# A minibinder against adenine phosphoribosyltransferase

The starting design is a 90-residue minibinder that lays its fourth strand alongside a strand of adenine phosphoribosyltransferase from Chloroflexota.

Target sequence: MPDTDLTRALGRAGLVQFGRYIQPDGSAWPVALRLRWLPSYPALLGEVAAALEPLLNGLPGDRVLTTVDATPIGIALGLRTGLPVVYPYGRVLDYTAAYAIEGAYDVGHPTLLLADVLVDAAHADAITALARRVGLDVEAVLAVIDVGLGARAGLEAAGYAVRSALALREMLPVLEGVDLLPSRMRGTVEKWLDEYGE

Starting binder: DSYDYEGEDYSVSAERDGSDITATIKYIDEDGFEDEQYIFLNADDEDAHDFLNRLFDNPDDEDAIERARRKGNFEMVRQAFKLARKILRD

Folding the sequences together gives this model.
């Protein structure tokens, strides 16, 4: 089961953390997903890219456009698949920043958009804005982890196919089953998802 | 039982509830927010006892060191495991 194996690998590498993590809007999350650390774990980065490959099946796309945080993952996917990668470039990272899209592309190229995580409706709006910036023909959004806070619904309403390798809610019993997540903390995360998610 | 440690830019506490030991690392993240990371151990798990003994009593045990490093910042994580060990020895 590829998604179960990937979940365990991410957990054992310490990339799925539990605690109390303050977000820019002041809210507290019980979980942190450290996917920006993947370049420090080259074998695991390769496993993530391998898990994304089947999600390409049946989608039109001859290149990958990444979000800022997904660029290393997109490069790893490109190396495995032969898909060219284009990405936002700049010194300041946020979803609303106006970045130039770096790389070789032409207007109208069929393109797959890759995010590291999918979060909420505001994040879906930022992804949609990125997808529309440079005339690339984006019809699908891929992600490593769907957090489950509304981004999928927002992107589908904007007309995109959405696929993810993992969903946070489904990762929790897997992490509990290998003793990386106690039952009480799993309950805390599930209650948080119930209150704020889809 | 509970124990505390104050580092320069972080603090650690550890407490036990039945078999569940939780060490909490409080630190300031790169955006200036105070976050908490939880480190979990089971007091009835012989593997947890063996791991902690290897980490602190055998400084050449590369497997125990690597296992600790996978949990985040090694200095903060090592202090969290040190407090958890104190609880287990109670």
């Amino acid at each position: 089961m590829p998604d179960t194996d990937l979940t365990r690998a991410l957990g054992r590498a310490g990339l799925v953390q539990f605690g109390r993590y303050i977000q820019p809007d002041g809210s507290a999350w019980p979980v942190a997903l450290r996917l920006r650390w993947l370049p420090s774990y080259p074998a695991l980065l390769g496993e993530v890219a391998a898990a994304l490959e089947p999600l390409l099946n049946g989608l039109p796309g001859d290149r990958v456009l990444t979000t800022v945080d997904a660029t290393p993952i997109g490069i790893a996917l490109g190396l495995r698949t032969g898909l060219p990668v284009v990405y936002p470039y700049g010194r300041v990272l946020d979803y609303t920043a106006a970045y130039a899209i770096e790389g070789a592309y032409d207007v109208g190229h069929p393109t797959l958009l890759l995010a590291d995580v999918l979060v909420d409706a505001a994040h879906a709006d930022a992804i949609t804005a990125l997808a529309r910036r440079v005339g690339l023909d984006v019809e699908a959004v891929l992600a490593v982890i769907d957090v489950g806070l509304g981004a999928r619904a927002g992107l589908e309403a904007a007309g995109y196919a959405v696929r993810s390798a993992l969903a946070l809610r489904e990762m929790l019993p897997v992490l509990e089953g290998v003793d990386l997540l106690p039952s009480r903390m799993r309950g805390t995360v599930e209650k948080w998802l119930d209150e704020y998610g889809e | 039982d509970s124990y505390d440690y104050e580092g320069e830019d972080y603090s650690v506490s550890a407490e036990r509830d039945g078999s569940d030991i939780t060490a909490t690392i409080k630190y300031i993240d790169e955006d200036g927010f105070e976050d908490e990371q939880y480190i979990f151990l089971n007091a009835d798990d012989e593997d947890a006892h063996d791991f902690l003994n290897r980490l602190f009593d055998n400084p050449d045990d590369e497997d125990a060191i690597e296992r600790a490093r996978r949990k985040g910042n090694f200095e903060m994580v090592r202090q969290a495991f040190k407090l958890a060990r104190k609880i287990l020895r109670d």

All structures and effects on binding described here are computed estimates, and none has been measured.

Binder Glu36 and Tyr38 pair backbone to backbone with target Arg20 and Phe18. At one end of this pairing, binder Phe33 rests on target Ile22 and Pro24. At the other, binder Phe40 meets target Phe18, Pro182 and Met185.

## Asp45 to Asn, Lys71 to Gly

In short, these substitutions likely improve binding. Binder Asp45 has no lasting contact, whereas Asn45 hydrogen-bonds to target Asp179, plausibly because a neutral amide approaches a carboxylate more easily. Binder position 71 only grazes the target before and after. This design becomes the current lead.

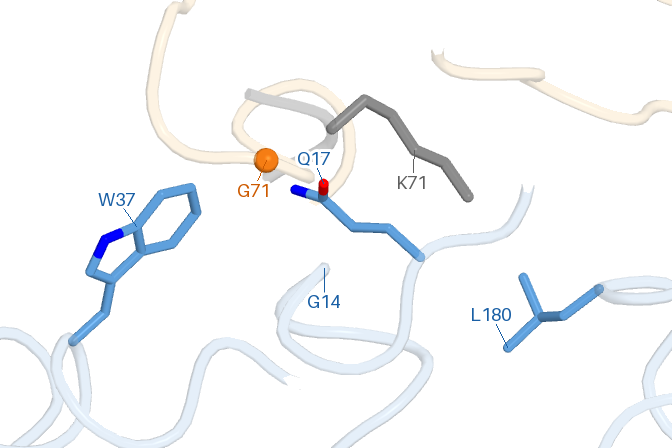
Lys71 to Gly, with the old side chain gray, the new residue orange, and target Gly14, Gln17, Trp37 and Leu180 blue. Throughout, dashed lines are the polar contacts of just the one model drawn; the discussion ignores those that don't recur across predictions.

## Phe33 to Tyr, Glu36 to His, Phe40 to Asn

This design is expected to bind far less avidly than the current lead, and is dropped. It cannot be placed reliably on the target, so its contacts are unknown. All three substitutions alter the pairing strand, and polar Asn40 seems a poor replacement for a ring lying against target Pro182 and Met185.

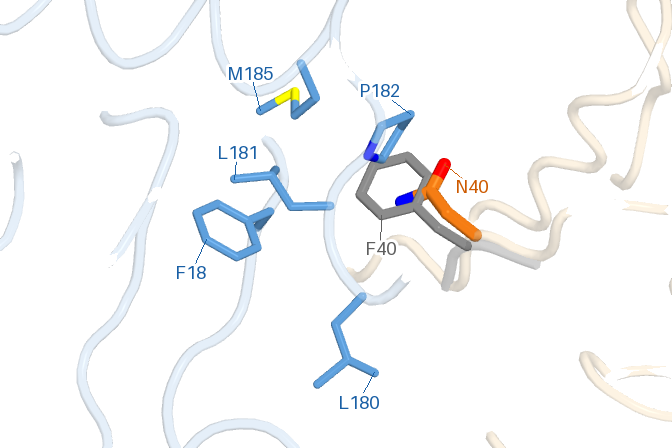
Phe40 to Asn, overlaid on the earlier pose, with target Phe18, Pro182 and Met185.

## Ala48 to His, Ala68 to Gly, Asn73 to Gln

The predicted result is a gain in binding over the current lead. None of the old residues holds a contact. Now binder His48 lies against target Asp179, while binder Gln73, perhaps through its longer reach, hydrogen-bonds to target Gln17 and rests on Trp37. Binder Gly68 stays unengaged, but the backbone at 70 and 71 gains hydrogen bonds to target Tyr41. All three substitutions carry forward.

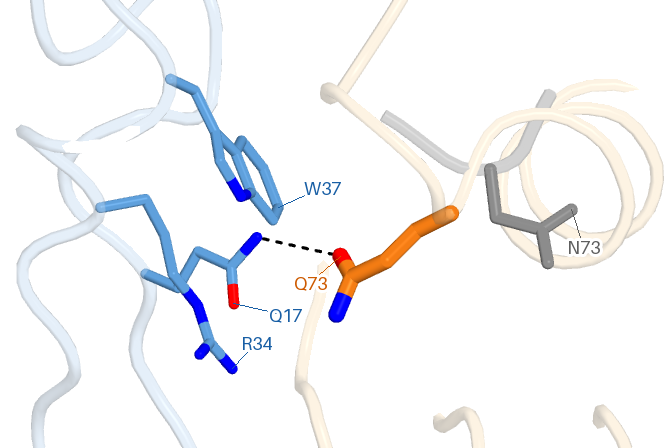
Asn73 to Gln, with target Gln17, Arg34 and Trp37.

## Asp35 to Asn, Gln37 to Leu, Arg70 to Tyr

Better binding is likely here. Binder Asn35 preserves the contact with target Tyr21 and the hydrogen bond to the Ile22 backbone. Binder Leu37 gives up a hydrogen bond to target Gln17 but still lies against it. Binder Tyr70 keeps the contacts with target Gly14 and Tyr41 and adds Ala13, suggesting that a flat ring covers these small residues well. This design becomes the current lead.

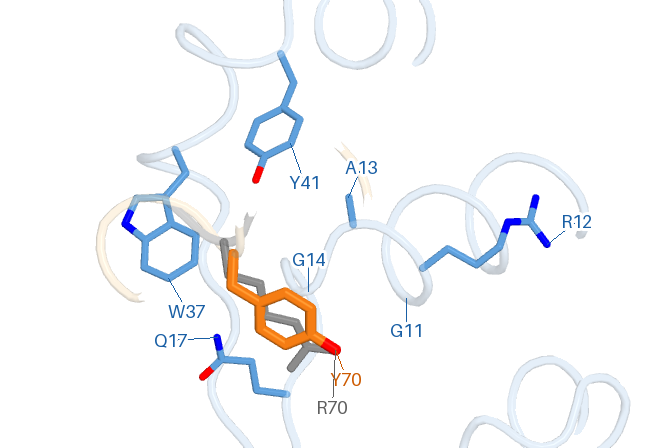
Arg70 to Tyr, with target Ala13, Gly14 and Tyr41.

## Ile28 to Glu, Phe33 to Tyr, Asp47 to Glu

This design is predicted to bind about as avidly as the current lead, which stays. Binder positions 28 and 47 have no lasting contact in either form. Binder Tyr33 covers target Ile22 and Pro24 as Phe does, so the hydroxyl appears tolerated.

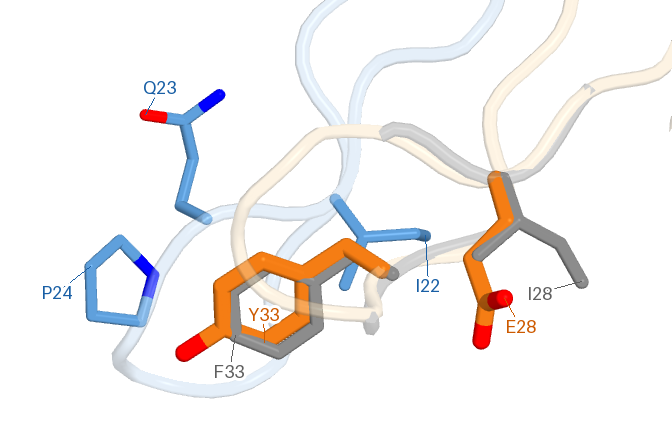
Phe33 to Tyr and Ile28 to Glu, with target Ile22, Gln23 and Pro24.

## Glu34 to Asp, Leu37 to Phe, Arg67 to Lys

The computed result is a loss of binding, and the current lead stands. Binder position 34 remains marginal, and Phe37 meets target Gln17 as Leu does. Binder Arg67 lies against target Arg12 despite their like charges, but Lys67 only brushes it. Flat guanidinium groups can stack, which may be what lysine lacks.

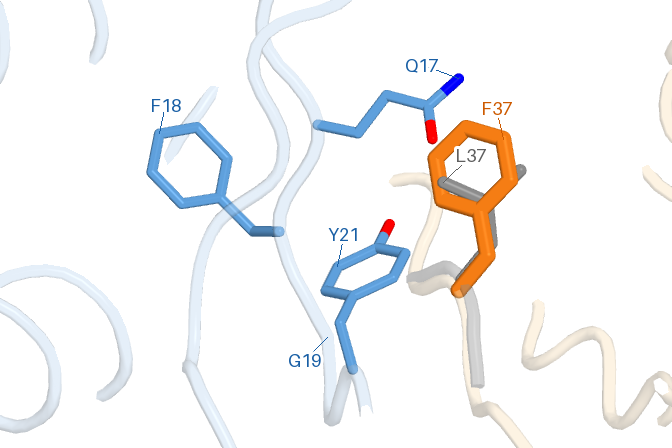
Leu37 to Phe, with target Gln17, Phe18, Gly19 and Tyr21.

## Phe33 to Met, His48 to Ser, Arg67 to Glu

In brief, binding is likely worse. Binder Met33 keeps target Ile22 but loses Pro24, and binder Ser48 no longer reaches target Asp179. Binder Glu67 loses touch with target Arg12, so the opposite charge yields no salt bridge. None is kept.

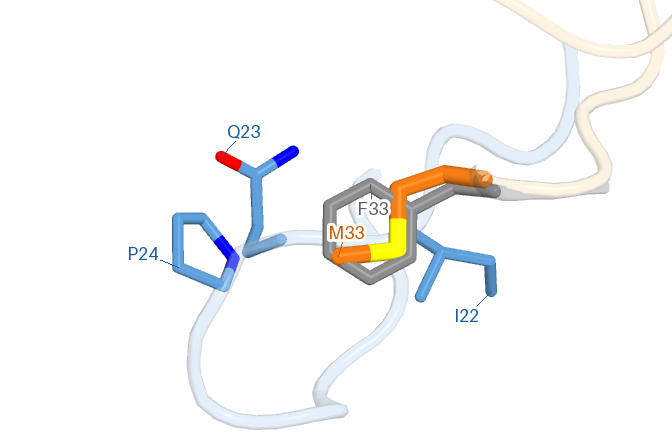
Phe33 to Met, with target Ile22, Gln23 and Pro24.

## Asn35 to Tyr, Glu36 to Phe, Asn42 to Leu

This design is expected to bind far less avidly than the current lead, and is set aside. The old polar residues touch target Arg20, Tyr21, Ile22 and Asp179. Bulkier, less polar replacements may fit poorly, but no dependable model of the complex emerges to show why.

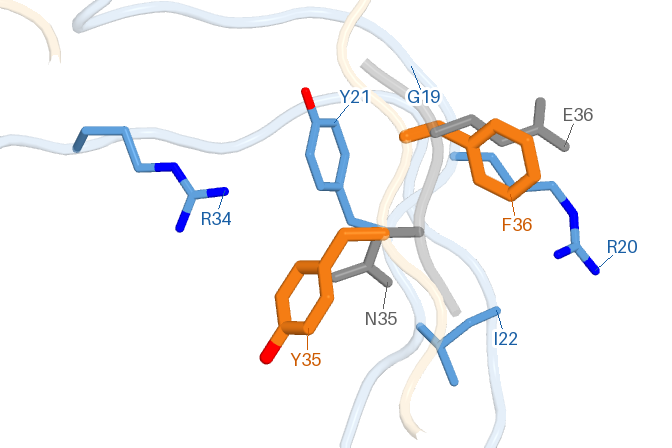
Glu36 to Phe and Asn35 to Tyr, overlaid on the earlier pose, with target Arg20, Tyr21 and Ile22.

## Asn35 to Lys, Tyr70 to Gln

The prediction is a loss of binding relative to the current lead, which is retained. Binder Lys35 keeps the contacts of Asn. Binder Gln70 still meets target Gly14 but loses Ala13 and the hydrogen bond to Tyr41, and binder Phe33 leaves target Ile22. New contacts from binder Glu34 and Glu66 apparently do not compensate.

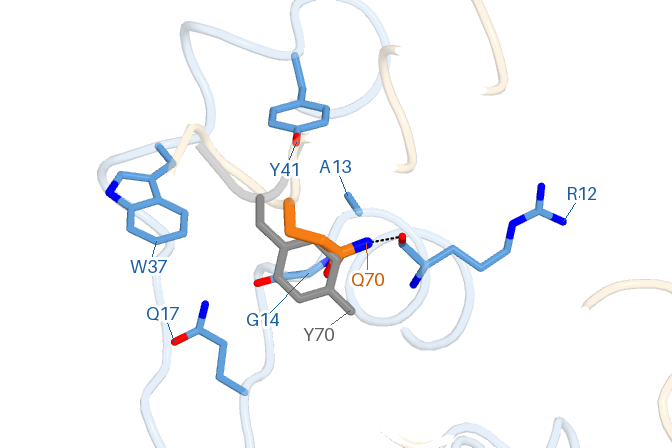
Tyr70 to Gln, with target Ala13, Gly14 and Tyr41.

## Leu37 to Phe, Phe40 to Ile, Leu41 to Lys

Much worse binding is likely, and the design is dropped. In the current lead, Phe40 spans target Leu180, Leu181, Pro182 and Met185, whereas the smaller Ile40 reaches only Pro182, presumably burying less nonpolar surface. Binder Phe37 keeps target Gln17, and binder Lys41 loses a glancing contact with target Asp179. Contacts with target Arg12 and Ala13 also lapse.

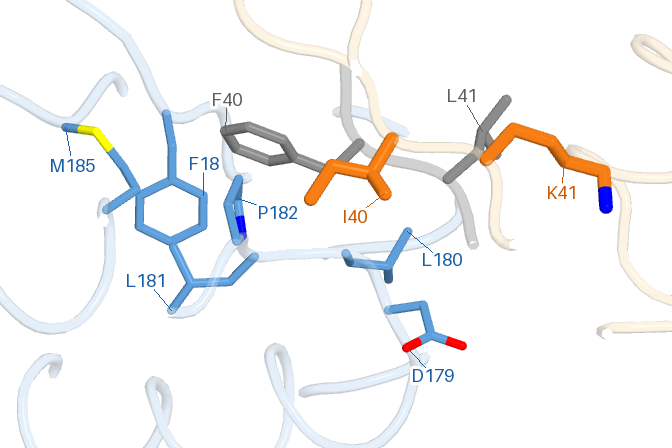
Phe40 to Ile and Leu41 to Lys, with target Asp179 through Pro182 and Met185.

## Glu34 to Ala, Phe40 to Val, Arg69 to Pro

This design is predicted to bind less avidly than the current lead, and is not kept. Binder Val40, like Ile, retains only target Pro182, and binder position 34 stays marginal. Binder Pro69 moves onto target Ala13 as neighbouring contacts rearrange, and binder Arg67 leaves target Arg12.

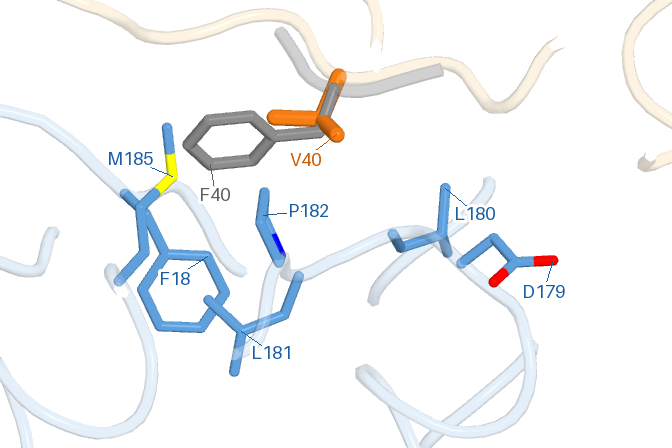
Phe40 to Val, with target Leu180, Leu181, Pro182 and Met185.

## Arg67 to Glu, Gly71 to Tyr, Gln73 to Asn

The modelled result is a loss of binding, leaving the current lead in place. Binder Tyr71 trades a backbone hydrogen bond to target Tyr41 for one to Ala13, and lies against target Gly14 and Gln17. Binder Glu67 and Asn73 both disengage, which may outweigh what the rearranged loop gains.

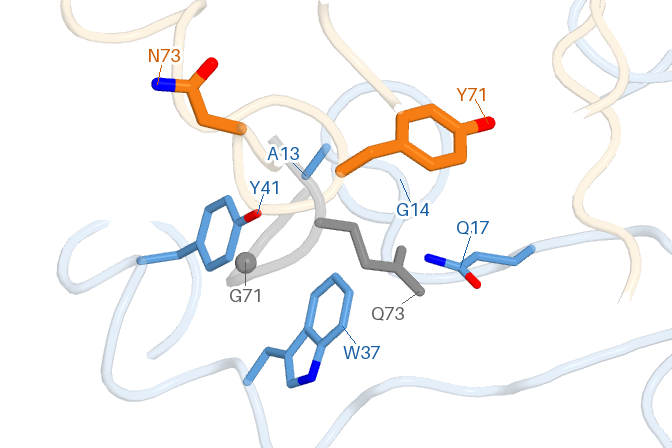
Gly71 to Tyr and Gln73 to Asn, with the old binder overlaid on the new pose beside target Ala13, Gln17, Trp37 and Tyr41.

## Glu36 to Met, Phe40 to Tyr, His48 to Val

Put briefly, binding likely weakens. Binder Met36 keeps its backbone pairing with target Arg20 but no longer nestles against it. Binder Tyr40 loses target Leu181, and binder Val48 loses target Asp179, whose hydrogen bond passes from binder Asn45 to Asn42. Each substitution sheds contact, and none is kept.

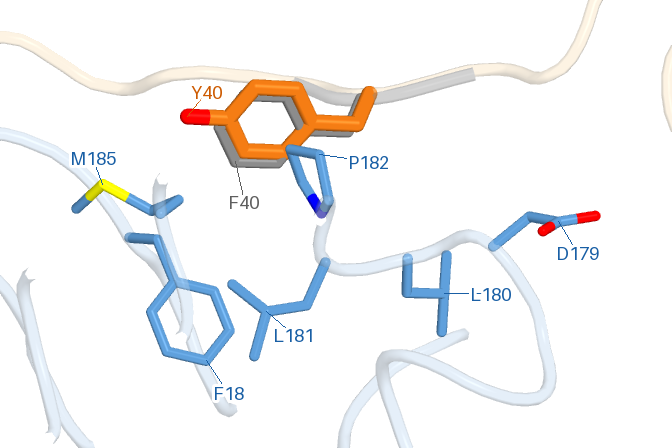
Phe40 to Tyr, with target Leu180, Leu181, Pro182 and Met185.

## Asn35 to Ile, Phe40 to Trp, Asn45 to Ala

This design is expected to bind far less avidly than the current lead, and is dropped. Lacking side-chain amides, binder Ile35 and Ala45 lose the hydrogen bonds to target Ile22 and Asp179. The larger binder Trp40 gains target Asp179 but leaves Met185, and contacts with target Arg12 and Ala13 disappear.

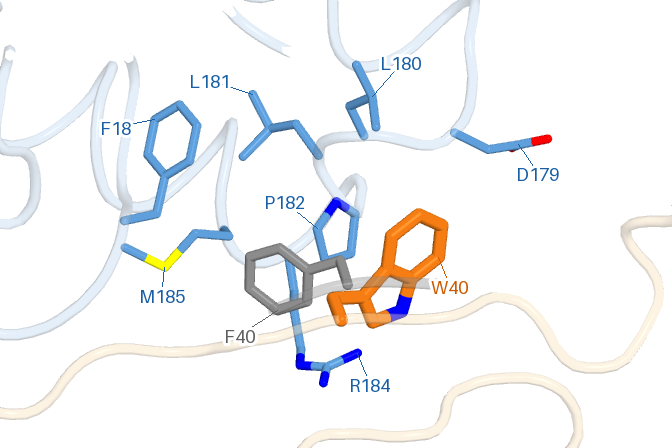
Phe40 to Trp, with target Asp179 through Pro182, Arg184 and Met185.

## Phe40 to Val, Tyr70 to Val, Gly72 to Tyr

The computed result is a large loss of binding, so the current lead stays. Binder Val40 loses target Leu180 and Leu181, and binder Val70 and Tyr72 merely skim target Tyr41. Binder Arg67 and Gln73 also lose contacts, so both strand and loop appear to suffer.

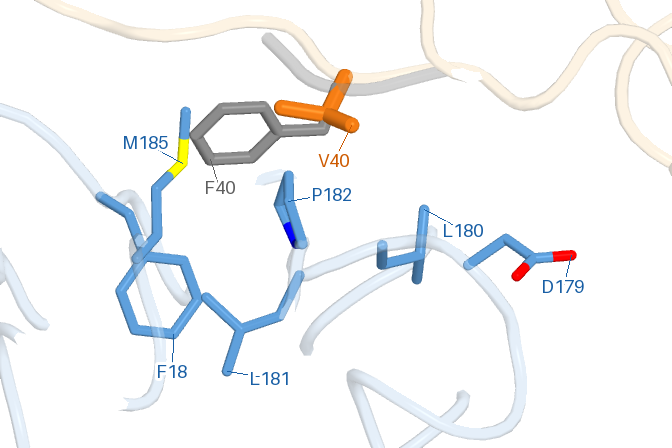
Phe40 to Val, with target Phe18, Leu180, Leu181, Pro182 and Met185.

## Tyr38 to Trp, Asn45 to Lys

Worse binding is the likely outcome, and neither substitution is kept. Binder Trp38 reproduces the contacts of Tyr, and binder Lys45 replaces a hydrogen bond to target Asp179 with a salt bridge. These contacts do not explain the decline, though losses at binder Phe40, Asn42 and Tyr70 may contribute.

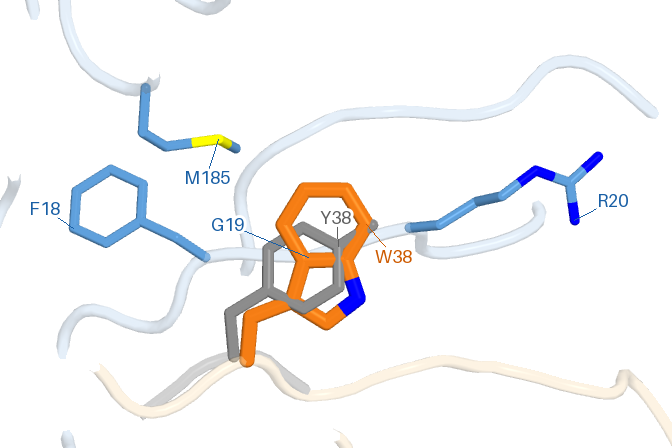
Tyr38 to Trp, with target Phe18, Gly19, Arg20 and Met185.

## The final design

The best design carries Asp35 to Asn, Gln37 to Leu, Asp45 to Asn, Ala48 to His, Ala68 to Gly, Arg70 to Tyr, Lys71 to Gly and Asn73 to Gln. It is predicted to bind far better than the start, with a confidently modelled interface.

Final sequence: DSYDYEGEDYSVSAERDGSDITATIKYIDEDGFENELYIFLNADNEDHHDFLNRLFDNPDDEDAIERGRYGGQFEMVRQAFKLARKILRD

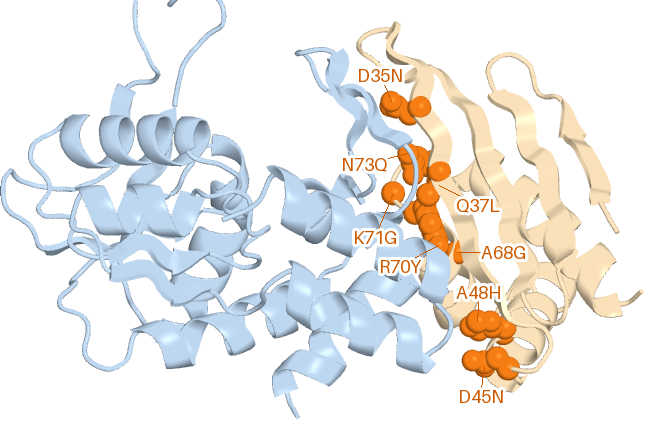
The final complex, with the target pale blue, the binder pale orange and the changed side chains as orange spheres.

## What this target wants

Because the substitutions come in groups, preferences at single positions are inferences. The predictions favor a binder strand paired through positions 36 and 38 with target Arg20 and Phe18. Along it, they favor Phe or Tyr at 33, a hydrogen-bonding side chain at 35, and Phe at 40 against the nonpolar patch around target Pro182. Every design that replaces Phe40, whether with Asn, Ile, Val, Tyr or Trp, fares worse.

Around target Asp179, they favor polar, largely neutral partners: binder Asn42, Asn45 and His48. In the binder loop, Tyr70 covers target Ala13 and Gly14, Gly71 offers its backbone to target Tyr41, and Gln73 reaches target Gln17 and Trp37.

They disfavor shortening the side chains at binder 48 and 73, adding bulk at 71 or 72, and choosing residues by charge alone. Designs with Glu67 or Lys45 offer the opposite charge to a nearby target residue, yet are predicted to bind less well.